Swap by swap through a minibinder for a Kitasatospora protein

The target is a peptidoglycan-binding domain-containing protein from an unclassified Kitasatospora.

Target sequence, possibly a single domain of the protein: MAIHSLVKRAAVVTASAAIAATTLAGTASANTQAGYVGDNQANDWTAVQCVQHDFNQFSLARGGNYPSLKEDGYWGPNTRSAVIWMQNMLISYAKHADGIVGPLTGDLLLDYGDQGWDGKCRAALPTSS

Starting minibinder: DPYAGLTEDETSMVKVTLENLAFVRKHPDDEGFKRAVVKVLEVHKKDFPKFIEDLDAIKAEVLQ

In silico complex, binder last:
């Protein structure tokens, strides 16, 4: 079985709020200025702290099954393993579960992370939009 | 076997997609997670082009 049986439950989305109700006020754009986080990456202290903080919020939302990271801004094996775990939980296969926070992973951390930190973390993390 | 005929990567993608959809259904007010799932579906469409129509249908449900 493919996922075809699941798509028969999808209704045609006729009132796509993303099209008609999309606000352009405060339009976010991709952050192409932020360095990546991960092995051999820029690892700016604020960016690493944002990764750790937003990961902890993701883990809590998914039942708290992964040990909390120390939010110390230092890239290390524990933060690497957590990023890989999150990438596997969301994206599924090794090509995208590489432990590197590029624009896709940055988007995911910001979208699912602590919205109270968004001002700080959107400036610090790479994003694709 | 619902995954018969799929590669390991395809099987993993389908499992994650169903788990994310189940989470969205259970937490329909979590707009951040919905945005994250939509971005992941777009990645899967690029990596698994034979599933584009199925993934777009799931995206439509996530966004409703």

All structures and effects described here came from computation, not from experiment.

The first mutant was Phe33→Asp, in the binder's second helix, and predicted affinity decreased. The phenylalanine had packed against the target's Tyr112. With a small, charged side chain in its place, the binder could not be positioned reliably. Losing the aromatic contact may have been the cause, at least in this sequence context.

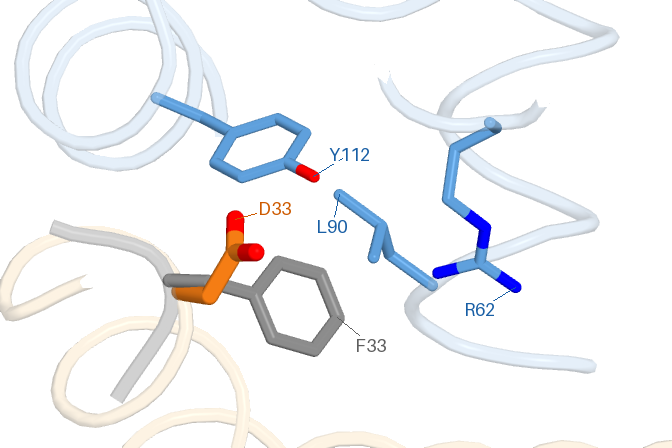
Phe33→Asp overlaid on the earlier pose, with the old side chain gray, the new one orange and the target's Arg62, Leu90 and Tyr112 blue. Dashes in these pictures mark polar contacts in a single prediction; only those that persist from model to model count as bonds in the text.

Arg25→Gln, in the first helix, increased predicted affinity. Neither side chain kept a steady contact with the target, so local chemistry did not explain the gain. The binder shifted, bringing its Ser12 against the target's Ser92 and its Phe23 against Ala61, while its Asp54 left the target's Ile3. This became the best design so far.

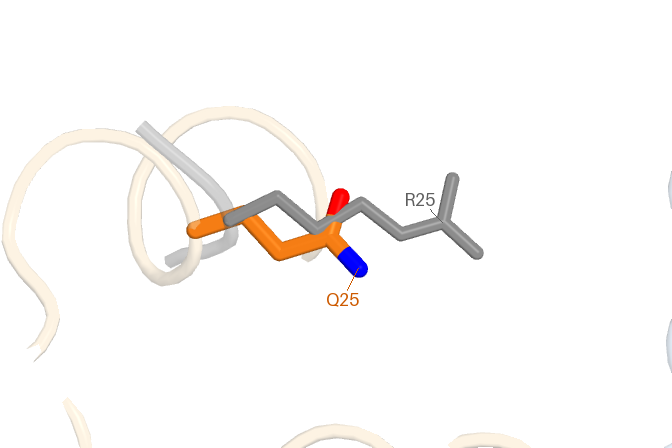
Arg25→Gln with the old binder overlaid on the new pose and no target residue near enough to draw.

With Ile58→Leu in the third helix, predicted affinity was essentially unchanged. The leucine packed on the target's Val7, which the isoleucine had not steadily reached in the best design so far. Among other adjustments, the binder's Asn20 gained a hydrogen bond to the backbone of the target's Leu90, and its Ser12 lost the target's Ser92. These similar hydrophobic side chains seemed interchangeable, and isoleucine stayed.

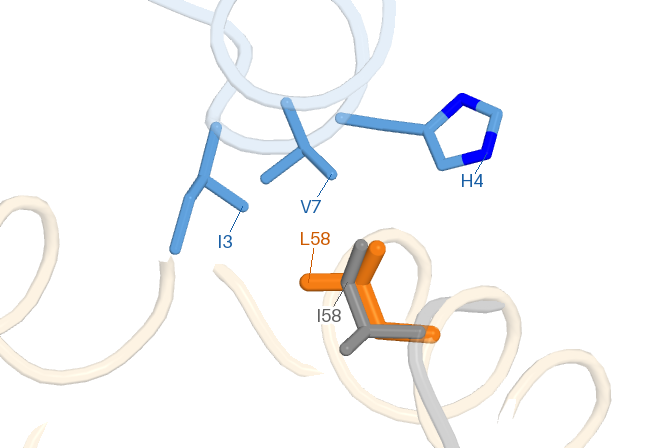
Ile58→Leu with the old binder overlaid on the new pose, beside the target's Ile3, His4 and Val7.

The modelled interface deteriorated with Phe23→Tyr, in the first helix. Phe23 had lain against the target's Ala61, Arg62 and Tyr112, and the mutant found no dependable binding position. Tyrosine adds only a hydroxyl, which may have lacked room or a hydrogen-bonding partner there. The swap was dropped.

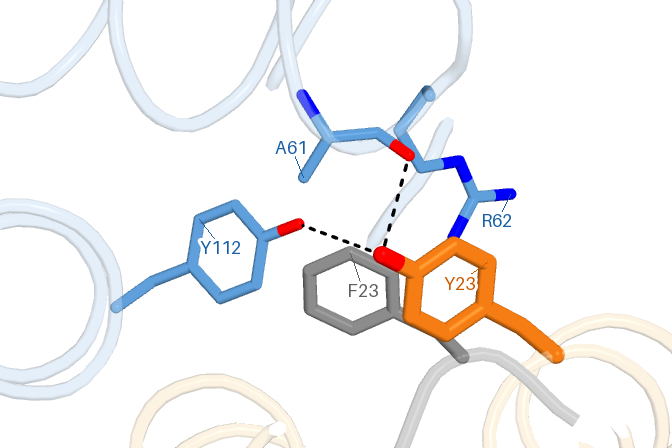
Phe23→Tyr beside the target's Ala61, Arg62 and Tyr112.

Next came Ser12→Lys/Gly32→Ala/Phe33→Asp, and the modelled interface improved. In the first helix, Lys12 packed on the target's Ser92, as the serine had. In the second, Gly32 had only grazed the target's Asp111, whereas alanine's methyl group rested on Tyr112. Asp33 gave up phenylalanine's contact with the target's Ala61 but formed a salt bridge with Arg62, and both packed on and hydrogen-bonded to Tyr112. Elsewhere, the binder's Asn20 bonded to the target's Leu90 backbone, while its Lys39 lost a salt bridge to Asp107.

Aspartate alone had hurt in the starting design, so its value apparently depended on the surrounding sequence. This mutant could not apportion the credit, and all three swaps were carried forward.

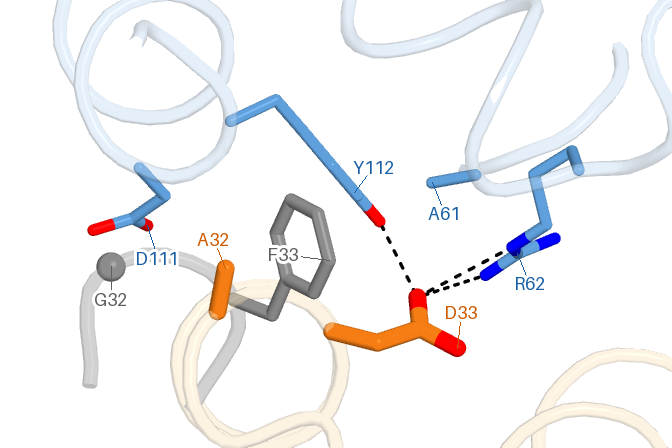
Gly32→Ala and Phe33→Asp beside the target's Ala61, Arg62, Asp111 and Tyr112.

Asp47→Ser, in the second helix, sharply decreased predicted affinity. The aspartate had hydrogen-bonded to the target's Tyr93 and His96, packed on Tyr93 and formed a salt bridge with Lys95. The mutant's placement was uncertain. Serine is shorter and uncharged, and probably could not serve this polar loop as a carboxylate did, so Asp47 remained.

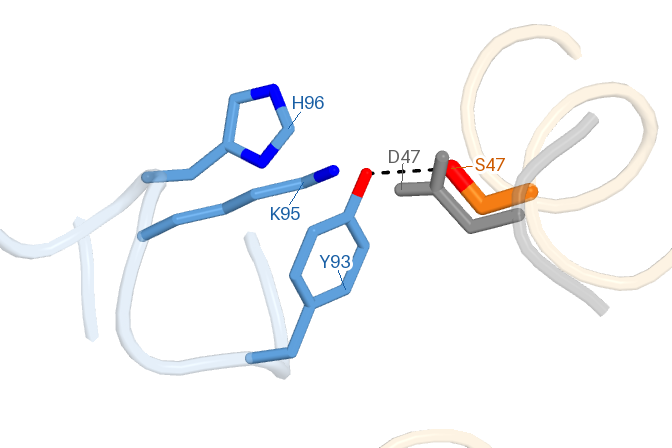
Asp47→Ser beside the target's Tyr93, Lys95 and His96.

Predicted affinity decreased with Lys12→Ala. Lysine had packed on the target's Ser92, but alanine hardly reached it and the binder shifted. A methyl group seemed too small to hold this contact, and lysine was kept.

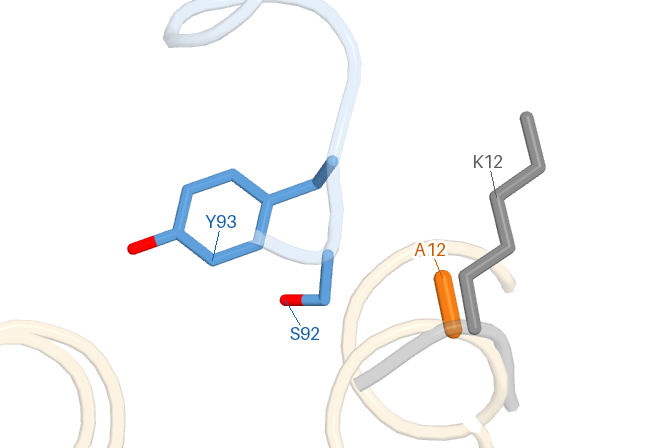
Lys12→Ala beside the target's Ser92 and Tyr93.

For Asn20→Thr/Phe23→Leu/His44→Leu, the modelled interface deteriorated badly. In the first helix, Asn20 had hydrogen-bonded to the target's Arg62 and the Leu90 backbone, and Phe23 had packed on Arg62 and Met89. In the second, His44 had packed on the target's Tyr93. No trustworthy complex emerged. Threonine lacks asparagine's amide and leucine lacks a flat ring, so any of the swaps could have been responsible. None was retained.

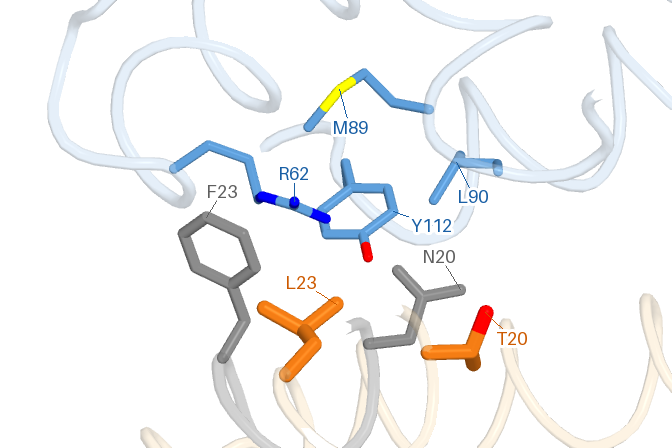
Asn20→Thr and Phe23→Leu beside the target's Arg62, Met89, Leu90 and Tyr112.

Gln25→Arg restored the original residue, and predicted affinity increased. Glutamine had no lasting target contact, while the longer arginine now packed on the target's Ala10. That contact may have helped, but the opposite swap had also been a gain earlier, so the preference seemed to depend on the rest of the binder and how it sat. This mutant became the best design so far.

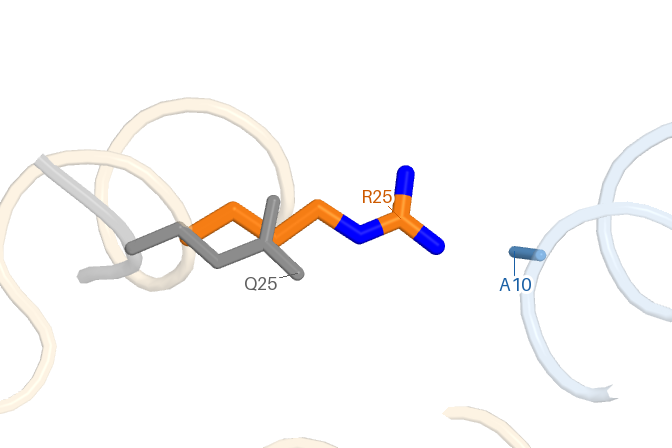
Gln25→Arg beside the target's Ala10.

A large decrease in predicted affinity followed Asp47→Ile. A branched hydrocarbon could supply neither the hydrogen bonds to the target's Tyr93 and His96 nor the salt bridge to Lys95, and the binder had no convincing placement. Together with the serine mutant, this suggested that the site needed the carboxylate, which was kept.

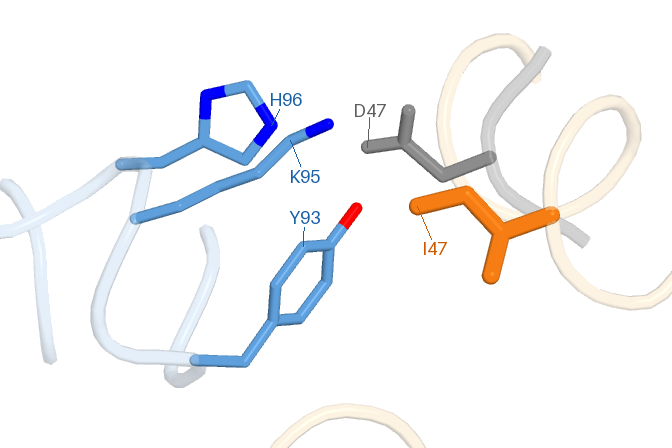
Asp47→Ile overlaid on the earlier pose, beside the target's Tyr93, Lys95 and His96.

Lys39→Arg, in the second helix, improved the modelled interface. Lysine had packed on the target's Asp107 and Leu108 and formed a salt bridge with Asp111. Arginine kept those contacts and also paired with Asp107, probably because its broad guanidinium group could span both carboxylates. The binder's Phe23 and Ala32 gained packing on the target's Met89 and Tyr112, respectively. There were losses too, including the salt bridges from the binder's Arg35 to the target's Asp111 and from its Asp47 to Lys95. Arg39 was carried forward.

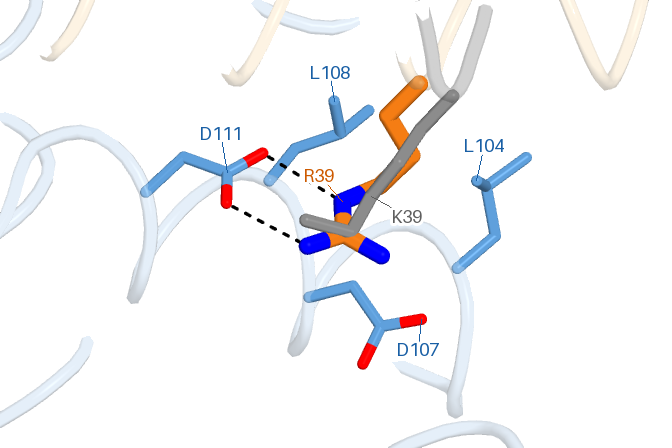
Lys39→Arg beside the target's Leu104, Asp107, Leu108 and Asp111.

Under Ala32→Gly, the modelled interface deteriorated greatly. The packing on the target's Tyr112 disappeared, and glycine merely brushed Asp111. The binder's Arg35 regained its salt bridge to that aspartate, but this did not compensate. Alanine probably mattered both for its methyl contact and because it favors a helix more than glycine does. It stayed.

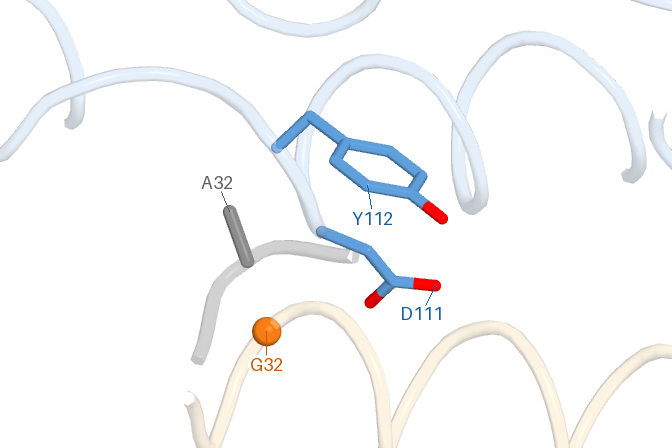
Ala32→Gly beside the target's Asp111 and Tyr112.

Asp33→Phe decreased predicted affinity steeply. Phenylalanine could not reproduce the salt bridge to the target's Arg62 or the hydrogen bond to Tyr112, and the mutant could not be placed with confidence. The residue preferred in the starting design was thus disfavored here, perhaps because neighbors such as the binder's Ala32 now positioned the aspartate well. Asp33 was retained.

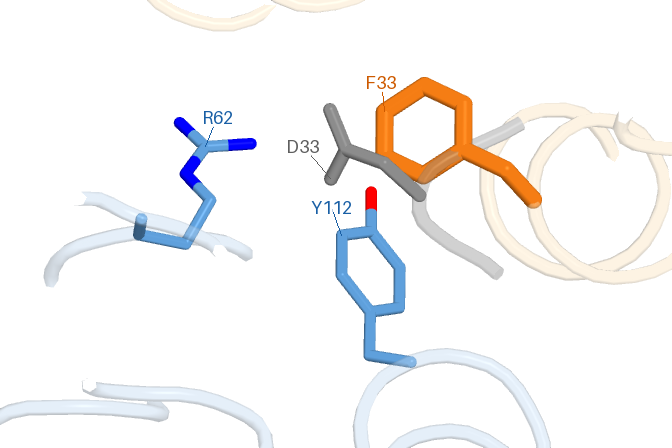
Asp33→Phe beside the target's Arg62 and Tyr112.

With Val14→Pro in the first helix, predicted affinity decreased markedly. Valine had packed on the target's Ile3, whereas proline only skimmed Ser92 in a shifted complex. The binder's Asp9 and Lys12 lost the target's Tyr93, and its Val16 lost Leu90. Proline lacks the backbone NH needed for helical hydrogen bonding, so it may have distorted this whole stretch. The swap was discarded.

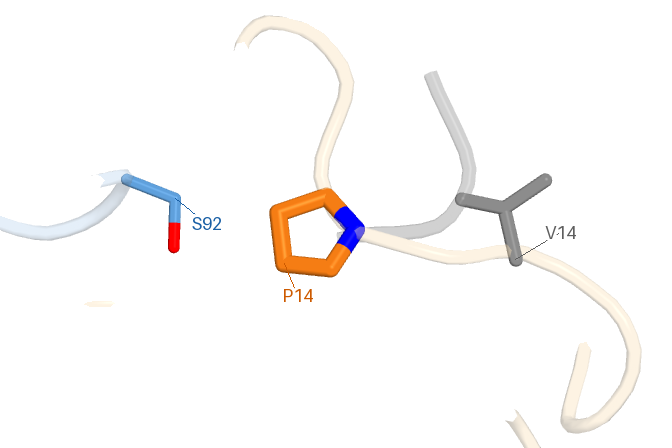
Val14→Pro with the old binder overlaid on the new pose, beside the target's Ser92.

The mutant Asn20→His/Arg39→Met/Phe48→Ile showed a severe deterioration of the modelled interface, with no reliable binding arrangement. Histidine replaced the amide that had bonded to the target's Arg62 and Leu90 backbone. Methionine removed the charge that had paired with the target's Asp107 and Asp111. Isoleucine replaced a ring, in the loop after the second helix, that had packed on the target's Tyr93. Each was a plausible cause, and all were dropped.

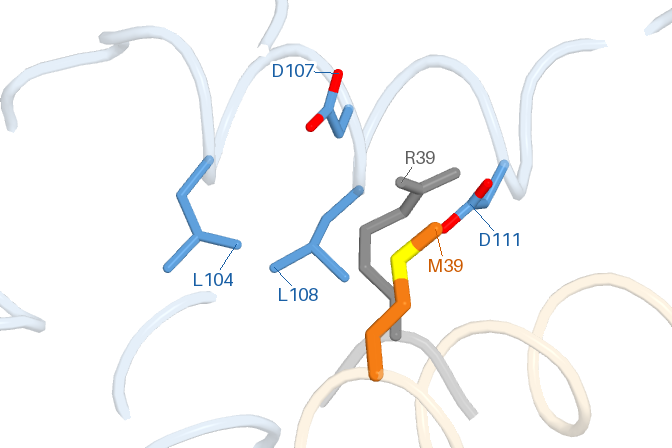
Arg39→Met overlaid on the earlier pose, beside the target's Leu104, Asp107, Leu108 and Asp111.

Lys12→Ala/Asp33→Phe/Asp54→Glu brought a large decrease in predicted affinity. Ala12 kept lysine's backbone hydrogen bond to the target's Ser92 and its packing on Tyr93. In the third helix, Glu54 kept aspartate's hydrogen bond to the target's His4 and its packing on His4 and Val7. Phe33 packed on the target's Arg62, Leu90 and Tyr112, but without aspartate's salt bridge and hydrogen bond. That made position 33 the likeliest culprit, although Lys12→Ala had also hurt alone and Glu54 was never tested separately. The best design so far stood.

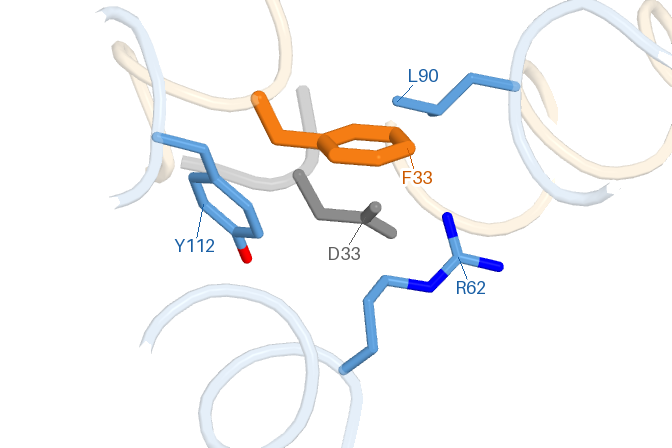
Asp33→Phe beside the target's Arg62, Leu90 and Tyr112.

The modelled interface deteriorated substantially with Ala60→His, in the third helix. Neither residue steadily touched the target, yet the binder moved, and its Val14, Leu18 and Phe23 lost the target's Ile3, Leu6 and Met89, respectively. The contacts did not reveal why this swap caused the movement. Alanine remained.

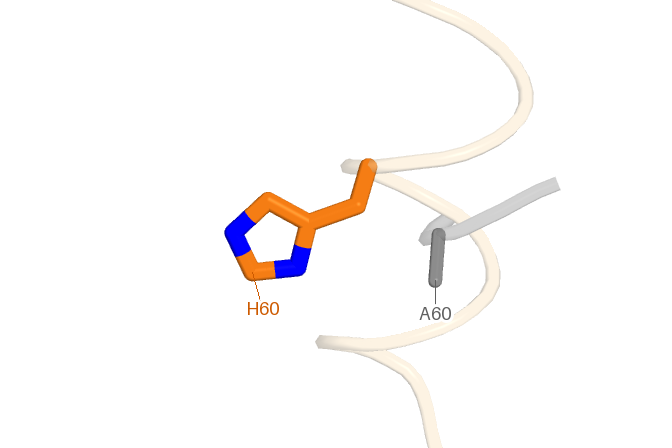
Ala60→His with the old binder overlaid on the new pose and no target residue near enough to draw.

Asp9→Phe, in the first helix, greatly decreased predicted affinity. Aspartate had packed on the target's Tyr93, but putting an aromatic ring there left the complex poorly defined. The ring may have been too bulky, or the helix may have missed an acidic residue near its N-terminal end. The swap was rejected.

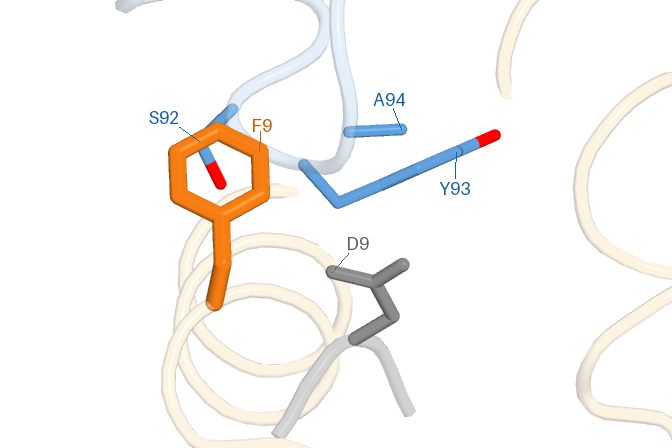
Asp9→Phe overlaid on the earlier pose, beside the target's Ser92, Tyr93 and Ala94.

The best design overall carried Ser12→Lys/Gly32→Ala/Phe33→Asp/Lys39→Arg, with position 25 back at arginine. Its modelled interface was confidently predicted and far better than the starting one.

Final sequence: DPYAGLTEDETKMVKVTLENLAFVRKHPDDEADKRAVVRVLEVHKKDFPKFIEDLDAIKAEVLQ

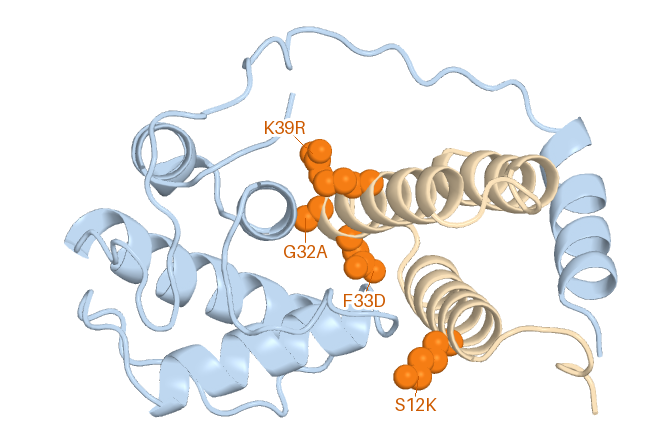
The final complex, with the target pale blue, the binder pale orange and the side chains that differ from the start as orange spheres.

For this target, the predictions favor well-placed charges around a hydrophobic center. The binder should offer aspartate at 33 for the target's Arg62 and Tyr112, together with alanine at 32 against that tyrosine. Arginine is preferred at 39 for the target's Asp107 and Asp111, and aspartate at 47 for Tyr93 and His96. Near the target's Ser92 and Tyr93, the predictions favor lysine at 12 and aspartate at 9, and beside its Arg62 and Met89, phenylalanine at 23.

Other contacts are supported mainly by the modelled structure. The binder's Val16, Val40 and Val43 cover the target's hydrophobic Leu90, Ile91, Leu104 and Leu108. Its Val14, Leu18, Phe51 and Ile58 meet the target's Ile3, Leu6 and Val7, with leucine about equally good at 58. Its Asn20 hydrogen-bonds to the target's Arg62 and Leu90 backbone, its Asp54 bonds to His4, and its His44 and Phe48 pack on Tyr93.

The predictions argue against proline at 14, glycine at 32, tyrosine at 23, phenylalanine at 9, histidine at 60 and removing the carboxylate at 47. Preferences at 25 and 33 reversed as the binder changed, so those positions are best judged together with the rest of the sequence.